A nanobody against a Rhododendron GDSL esterase/lipase

The target was the GDSL esterase/lipase At5g45960-like protein of Rhododendron vialii, or possibly one domain of it. The site was a largely helical surface, rich in glutamate and aspartate, with a short stretch of strand.

Target sequence: MVRTPKEGLWVQGARKFAVNGLPPLGCIPIGITKLPPNPENTKPVKNSKCKCLEYVNDISQEFNSLLQEKLQDLESILSETKIAYIDFEESLLDAIQNPNSYGFNEVNKGCCGTGLTEIGINRTGTTPICVDASKYVFWDAAHPTEKTNEIIFTSNLPAIDDLIGN

Starting nanobody: QVQLQESGGGLVQAGGSLRLSCAASGRTSILQRMGWFRQAPGTEREFVAAINWNIGRTYYADSVKGRFTISIDKAKNTVYLQMNSLKPEDTAVYYCAANLPGRRRFRALYWGQGTQVTVSS

Computed backbone of the complex, before any changes:
């Protein structure tokens, strides 16, 4: 007899969990729009098209590092449990840094509205959208397009297949 | 749950080449980013190169760009480091690592035991 509801559910059978990491938060359009470029307000690199906030990316990368360590620890402790870590960080960053490899031509703003502030259900039905969302990494200021989600999913298929036993 | 075994280290003259191999075994379906670190006596372990297992994107430390090439063979679950134009300062124990987090803090989830590379002047 287990002593807590959490332990009781876990002990009764195998558990399969897919846990998403954070995206590169410094590359998300709403973050770039709302956060300072850096504390010193130094000039950006000349000719750079990448406007990601690297100090913010460092935070999400550290979080993802610690998350993966904790998931491995948890999986080793919980019997009959499998955990798949889903990497949102590197797949999305690769698309942003190498857009031509994926057929993208807009990586800094979303397709919806201005693409710099619009998020989710707060959009209206009259919000303008871009001509071709498949050329955009982001649908709005925070969410990937369908094409970008397919890229992320595909890059994680081996971990997902291992989790579900294919 | 992943084991890593390095091979291919040794003694080589400056200007020479070596190829390191790292064979992964166990639950290899969870491999994502793999790479190489090195440590000379009296120094901290430093990043050398990494490759994403699924995407194929490569990353290099500035000190080795243009001289070292990382690659994978998925069928053999093996990552390689081709080291060309070797210099005495490349002398170190080279460690294979798997599921490397970001560049800032390298807390790989899995480590090999290391292989010695010695470059004589």
């Amino acid at each position: 007899m287990v002593r807590t509801p959490k332990e009781g559910l876990w002990v009764q059978g195998a558990r399969k969990f897919a846990v998403n990491g954070l995206p590169p938060l410094g590359c998300i359009p709403i973050g770039i729009t709302k956060l300072p470029p850096n504390p010193e307000n130094t000039k950006p690199v000349k000719n750079s098209k990448c406007k990601c906030l690297e100090y913010v990316n460092d935070i999400s990368q550290e979080f993802n590092s610690l998350l993966q360590e904790k998931l491995q620890d948890l999986e080793s402790i919980l019997s009959e449990t499998k955990i798949a870590y889903i990497d949102f960080e590197e797949s999305l960053l690769d698309a942003i840094q190498n857009p031509n490899s994926y057929g993208f031509n807009e990586v800094n703003k979303g397709c919806c509205g201005t693409g710099l502030t619009e998020i989710g259900i707060n959009r209206t039905g009259t919000t303008p959208i871009c001509v071709d969302a498949s050329k955009y990494v982001f649908w709005d200021a925070a969410h990937p397009t369908e094409k970008t989600n397919e890229i992320i999913f595909t890059s994680n298929l081996p971990a997902i297949d291992d989790l579900i036993g294919n | 749950q992943v084991q890593l075994q390095e091979s291919g280290g040794g003694l080589v003259q400056a200007g020479g080449s070596l190829r390191l191999s790292c064979a992964a075994s166990g639950r290899t379906s969870i491999l994502q980013r793999m790479g190489w670190f090195r440590q000379a006596p009296g120094t901290e372990r430093e990043f050398v190169a990494a490759i994403n297992w699924n995407i194929g994107r490569t990353y290099y430390a500035d000190s080795v760009k243009g001289r070292f090439t990382i690659s994978i063979d998925k069928a053999k679950n093996t990552v390689y480091l081709q080291m060309n134009s070797l210099k005495p300062e490349d002398t170190a124990v080279y460690y294979c690592a798997a599921n490397l987090p970001g560049r800032r803090r390298f807390r790989a989830l899995y480590w090999g035991q290391g292989t010695q590379v010695t470059v004589s002047s």

All structures and binding effects described here were computed, not measured. Numbering runs sequentially along each chain rather than by an antibody scheme.

At the start, the nanobody's CDR1 lay by target Tyr85 and Asp162, CDR2 by target Glu90 and Asp94, and CDR3 along the target helix from Glu54 to Gln72. Each trial modified the parent sequence, meaning the best design so far, and was judged against it.

Trial 1 made R33Y and R57S, replacing arginines that formed salt bridges with target Glu90 and Asp94, respectively. Predicted affinity fell sharply. The variant could not be placed reliably; lost charge pairing was a plausible cause, though neither substitution could be singled out.

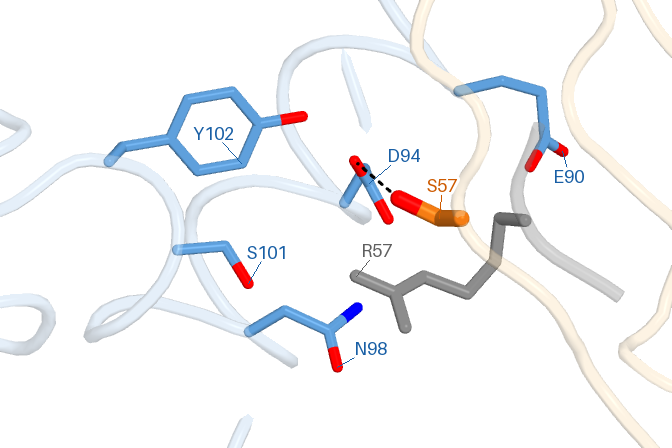
R57S near target Glu90, Asp94 and Asn98, with the old side chain gray, the new one orange and target residues blue. These views use one predicted model apiece and draw its polar contacts as dashes; the text counts only contacts that most of the models share.

Trial 2 combined I30H and R104Q. Binder Ile30 had grazed target Asp162, and binder Arg104 had paired with target Asp58. The combination was predicted to be neutral. The histidine made only glancing contacts and the glutamine none that lasted, while binder Tyr110 gained a hydrogen bond to target Gln72, perhaps offsetting the lost bridge.

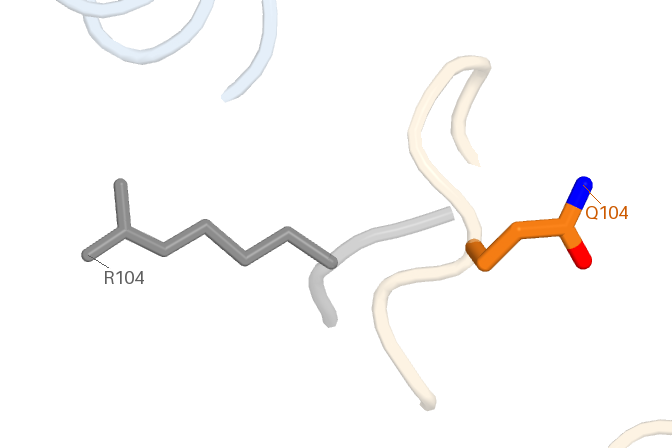
R104Q, with the old binder superimposed on the new pose.

In trial 3, N52F replaced an asparagine hydrogen-bonded to target Glu90, and R107G removed an arginine paired with target Glu69. The variant underperformed in silico. Its binding geometry was uncertain, so blaming the bulky ring or the missing charge would be conjecture.

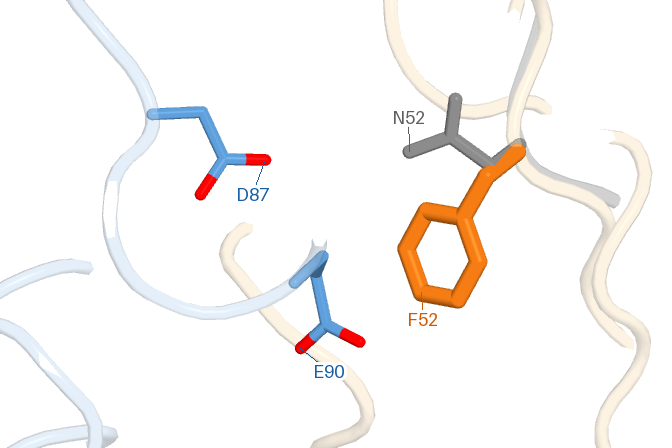
N52F beside target Asp87 and Glu90.

Trial 4 introduced R27A and Y110T. The arginine had bridged target Glu75 and Asp162, despite the like charge of target Lys82 nearby, while the tyrosine had brushed target Gln72. These changes were predicted to weaken binding greatly. No dependable complex emerged, but the arginine's salt bridges seemed the likelier loss.

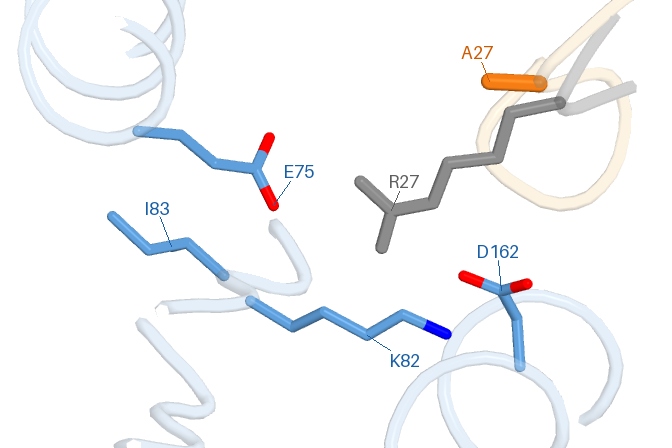
R27A overlaid on the earlier pose, with target Glu75, Lys82 and Asp162.

Trial 5 tested N54L with R107I. Binder Asn54 had hydrogen-bonded to the backbone of target Ser155 and rested on target Pro158; binder Arg107 had paired with target Glu69. The pair was predicted to be harmful. The model gave no trustworthy placement, although neither aliphatic side chain could have reproduced those polar interactions.

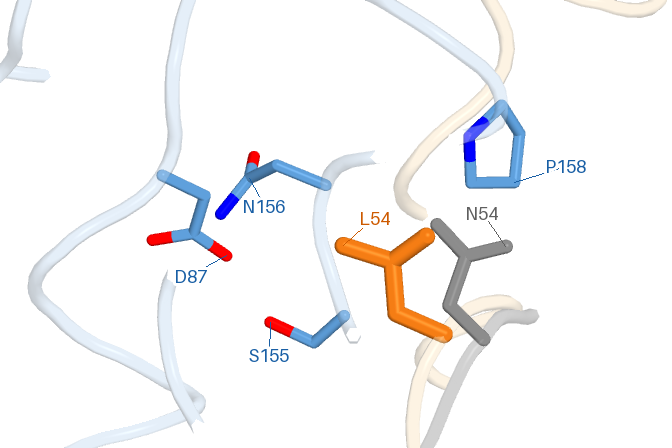
N54L near target Ser155, Asn156 and Pro158.

Trial 6 brought S29K and G102N, at a serine hydrogen-bonded to target Asp162 and a glycine just reaching target Gln61. Predicted affinity rose, and both substitutions entered the parent sequence. The lysine lay against Asp162 and hydrogen-bonded to the backbone of target Asn166, while the asparagine settled against Gln61. Longer reach at either position may have helped.

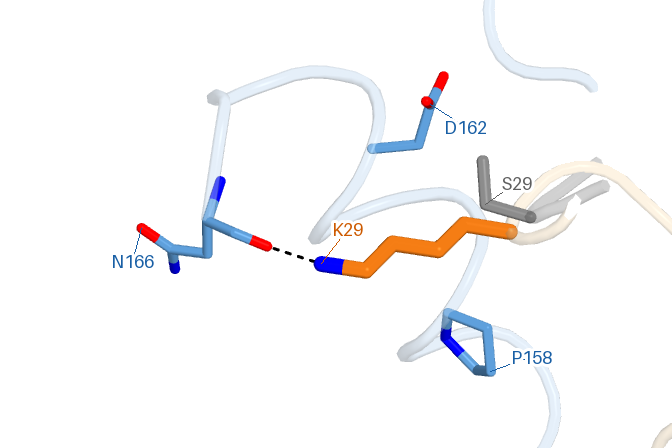
S29K with target Pro158, Asp162 and Asn166.

Trial 7 reverted that lysine with K29S and added R105P, where the arginine had formed a salt bridge with target Glu62 and a hydrogen bond with target Ser65. Predicted affinity held about level, and the parent sequence was kept. The serine still touched target Asp162 and the proline found no lasting partner. New contacts elsewhere, including binder Arg27 with the backbone of target Ile83, may have compensated.

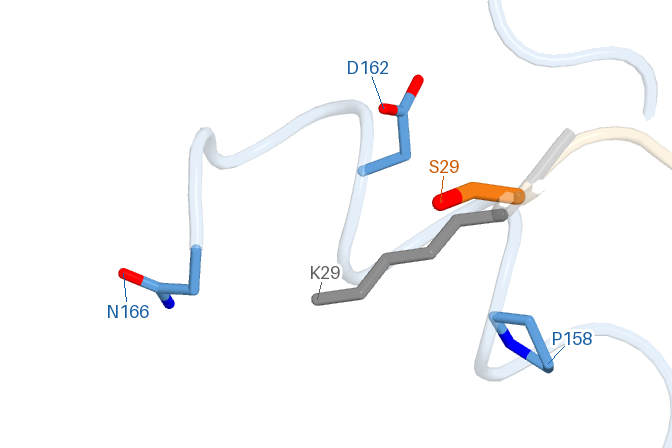
K29S with target Pro158, Asp162 and Asn166.

Trial 8 made L100Y and L109P. Binder Leu100 had no consistent partner, and binder Leu109 only skimmed target Gln72 in this parent sequence. The substitutions were predicted to be harmless, without a gain, and were not retained. The proline rested on Gln72 and the tyrosine stayed unengaged, suggesting little had changed at the interface.

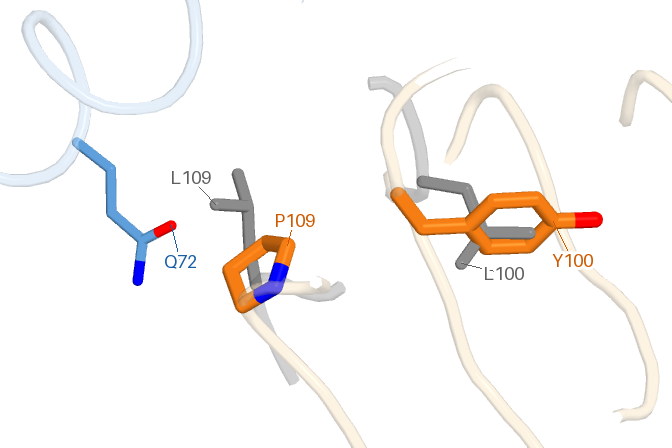
L109P and L100Y, with target Gln72.

Trial 9 paired Q32R with N102G. The glutamine had hydrogen-bonded to the backbone of target Tyr85, and the asparagine had leaned on target Gln61. This variant outperformed the parent sequence in silico and replaced it. Binder Arg32 kept the backbone bond, lay against target Asp87 and hydrogen-bonded to target Asn156. Since the glycine gave up contact, the long, positive arginine beside an acidic residue was the likelier contributor.

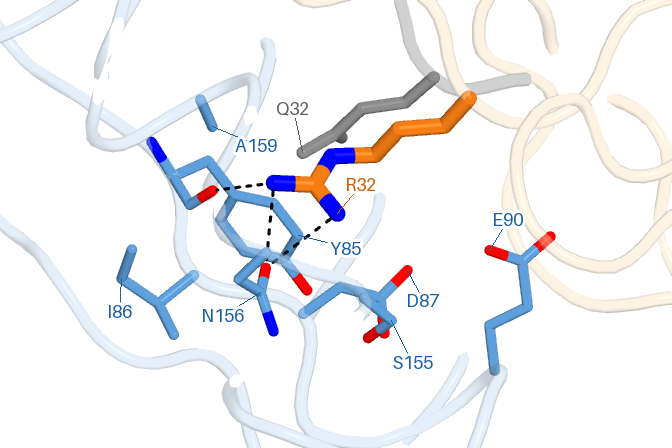
Q32R among target Tyr85, Asp87 and Asn156.

Trial 10 reversed that arginine with R32Q and added L109F, at a leucine now lying against target Gln68 and Glu69. Predicted affinity fell. The glutamine held only the bond to target Tyr85, whereas the phenylalanine kept the leucine's partners and added target Gln72. That pointed toward the arginine's loss without clearing the ring.

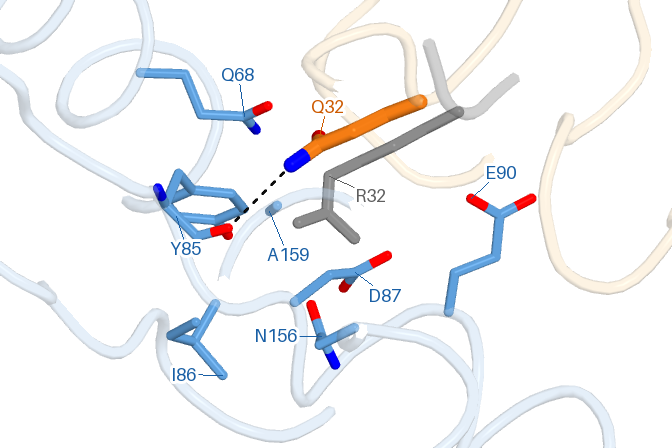
R32Q among target Tyr85, Asp87 and Asn156.

Trial 11 combined L109F, at the same leucine, with Y110P, at a tyrosine resting on target Gln72. Together they were predicted to be deleterious. The phenylalanine touched target Glu69 and Gln72 but left Gln68, and the proline made no stable contact. Losing the tyrosine's surface or constraining the backbone could have been responsible.

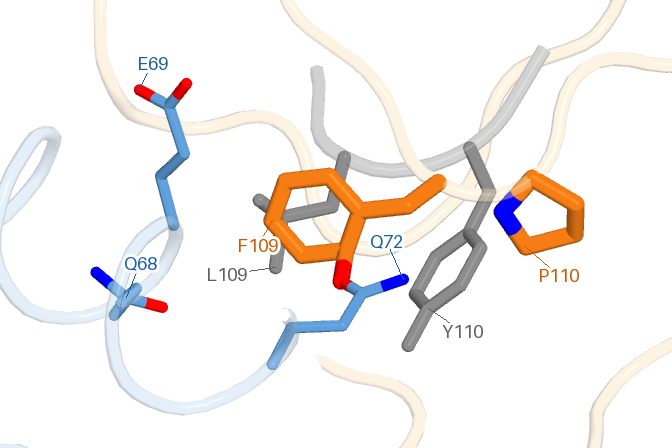
L109F and Y110P opposite target Gln68, Glu69 and Gln72.

Trial 12 changed the same helix-facing pair through L109V and Y110D. This was predicted to weaken binding. Neither new residue stayed in contact with the target; valine was probably too short, and aspartate poorly suited to an acidic surface.

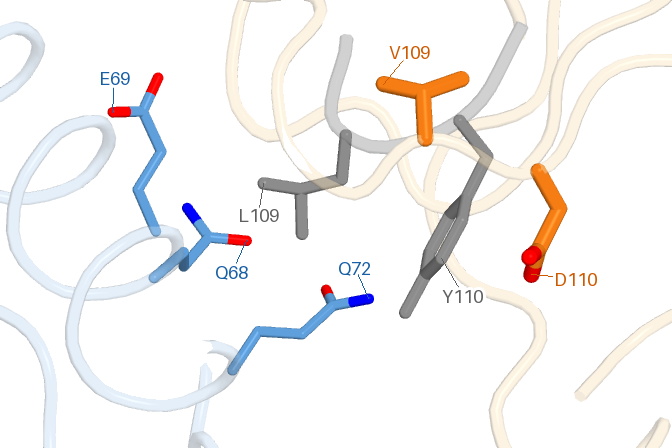
L109V and Y110D opposite target Gln68, Glu69 and Gln72.

Trial 13 made R33Y and R107K. Binder Arg33 had paired with target Glu90, and binder Arg107 with target Glu62 and Glu69. The variant underperformed badly in silico. The tyrosine lay on Glu90 without a salt bridge, and the lysine held no partner. Charge alone seemed insufficient to keep the contacts at binder position 107, where arginine's broad guanidinium could span neighbouring carboxylates.

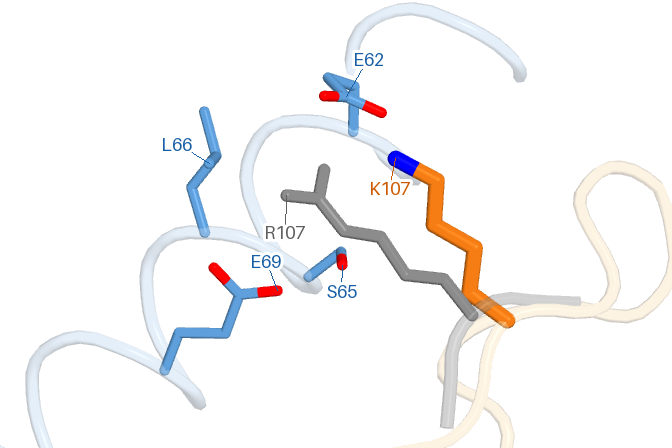
R107K near target Glu62, Ser65 and Glu69.

Trial 14 introduced R103Y and L109D. The arginine had lightly touched target Gln61 and Gln97, while the leucine had covered target Gln68 and Glu69. Predicted affinity fell steeply. Although the tyrosine nestled against target Gln61, Leu93 and Gln97, the aspartate disengaged, the nanobody shifted and CDR1 lost hydrogen bonds to the target backbone. Repulsion between the aspartate and Glu69 may have contributed.

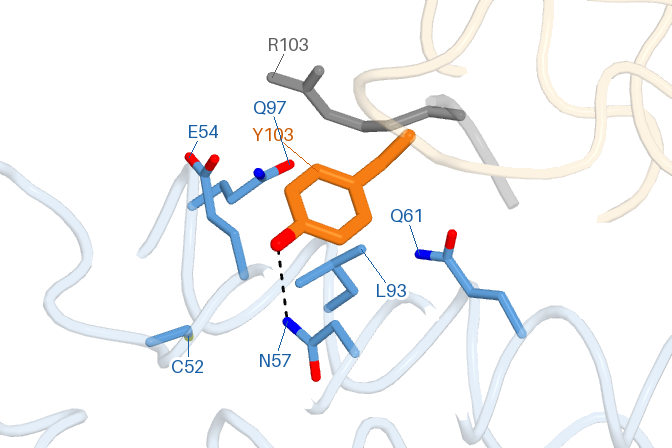
R103Y near target Glu54, Gln61, Leu93 and Gln97.

Trial 15 tested N52L and P101T, at an asparagine hydrogen-bonded to target Glu90 and a proline resting on target Ser65. The pair was predicted to be beneficial and was carried forward. The leucine lay across target Glu90 and Asp94, and the threonine added a hydrogen bond to Ser65, which proline could not donate. Binder Arg33 lost its bridge to Glu90, so the new packing, the new bond or both apparently outweighed that loss.

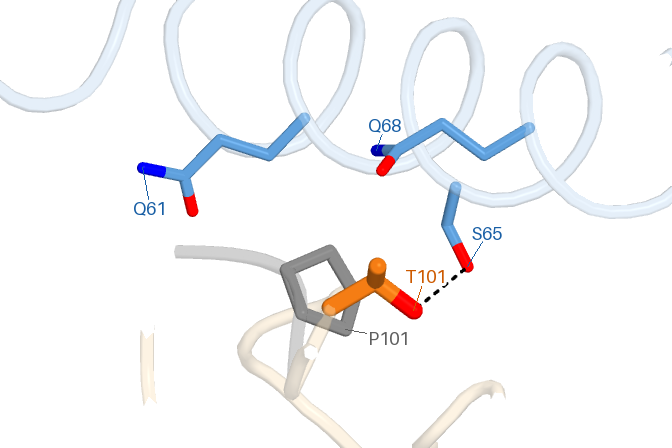
P101T beside target Gln61, Ser65 and Gln68.

Trial 16 made R57I and T101S. The arginine had paired with target Asp94, touched target Asn98 and hydrogen-bonded to target Ser101; the threonine had bonded to target Ser65. The changes were predicted to be very harmful. The new serine preserved the threonine's contacts, but the isoleucine merely leaned on Asp94, making the arginine's removal the more probable cause.

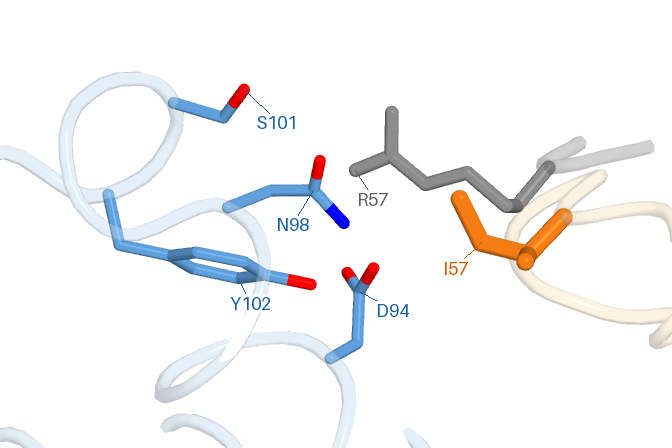
R57I with target Asp94, Asn98 and Ser101.

Trial 17 combined R32Q and L109N. Binder Arg32 by then formed a salt bridge with target Asp87 alongside its bonds to target Tyr85 and Asn156, and the leucine still covered target Gln68 and Glu69. Predicted affinity fell by a wide margin. The glutamine lost the bridge and the Tyr85 bond, while the asparagine hydrogen-bonded to Gln68 but left Glu69. Either loss of reach could have mattered.

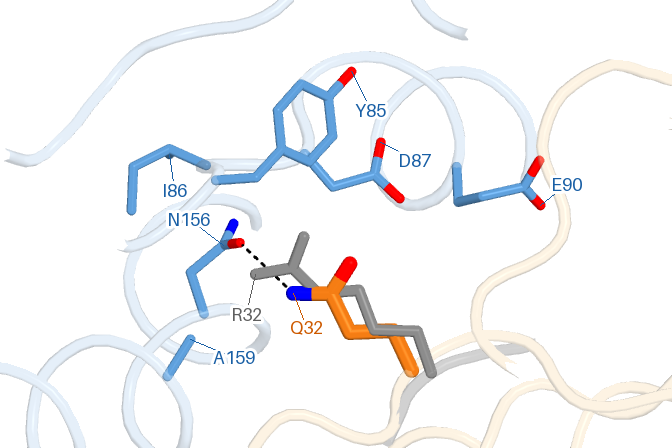
R32Q beside target Tyr85, Asp87 and Asn156.

The best design came from trial 15. It carried S29K, Q32R, N52L and P101T, far outperformed the starting nanobody in silico, and had a confidently modelled interface.

Final sequence: QVQLQESGGGLVQAGGSLRLSCAASGRTKILRRMGWFRQAPGTEREFVAAILWNIGRTYYADSVKGRFTISIDKAKNTVYLQMNSLKPEDTAVYYCAANLTGRRRFRALYWGQGTQVTVSS

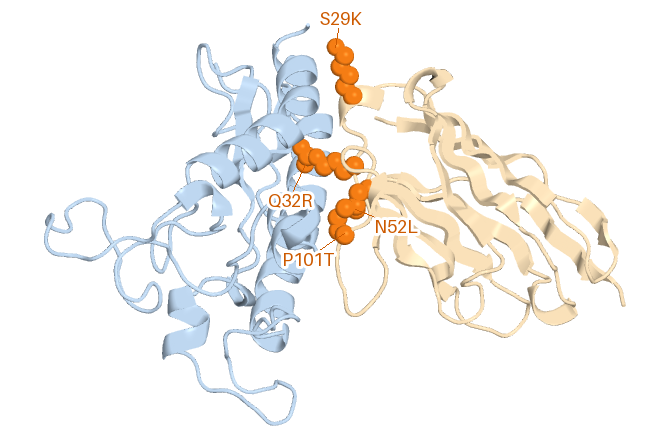
The final complex, with the target pale blue, the binder pale orange and side chains that differ from the start as orange spheres.

Because substitutions came in pairs, preferences at single positions remain inferences. The predictions favored binder arginines spread across the target's acidic groups: Arg27 at Glu75 and Asp162, Arg32 at Asp87 and the Tyr85 backbone, Arg57 at Asp94, and Arg107 at Glu62 and Glu69. Binder Arg103 and Arg104 also formed salt bridges in the final model, although variants lacking binder Arg104, Arg105 or Lys29 were tolerated.

Between these charges, the favored binder had leucine at 52 for packing, a small hydroxyl side chain at 101 for target Ser65, and Leu109 and Tyr110 against the target helix, with proline tolerated at 109. The predictions argued against aspartate at binder positions 109 and 110, asparagine at 109, and trading the anchoring arginines for shorter or neutral side chains. Tyrosine at binder position 33 was also suspect, though it was only ever tried alongside the loss of another arginine.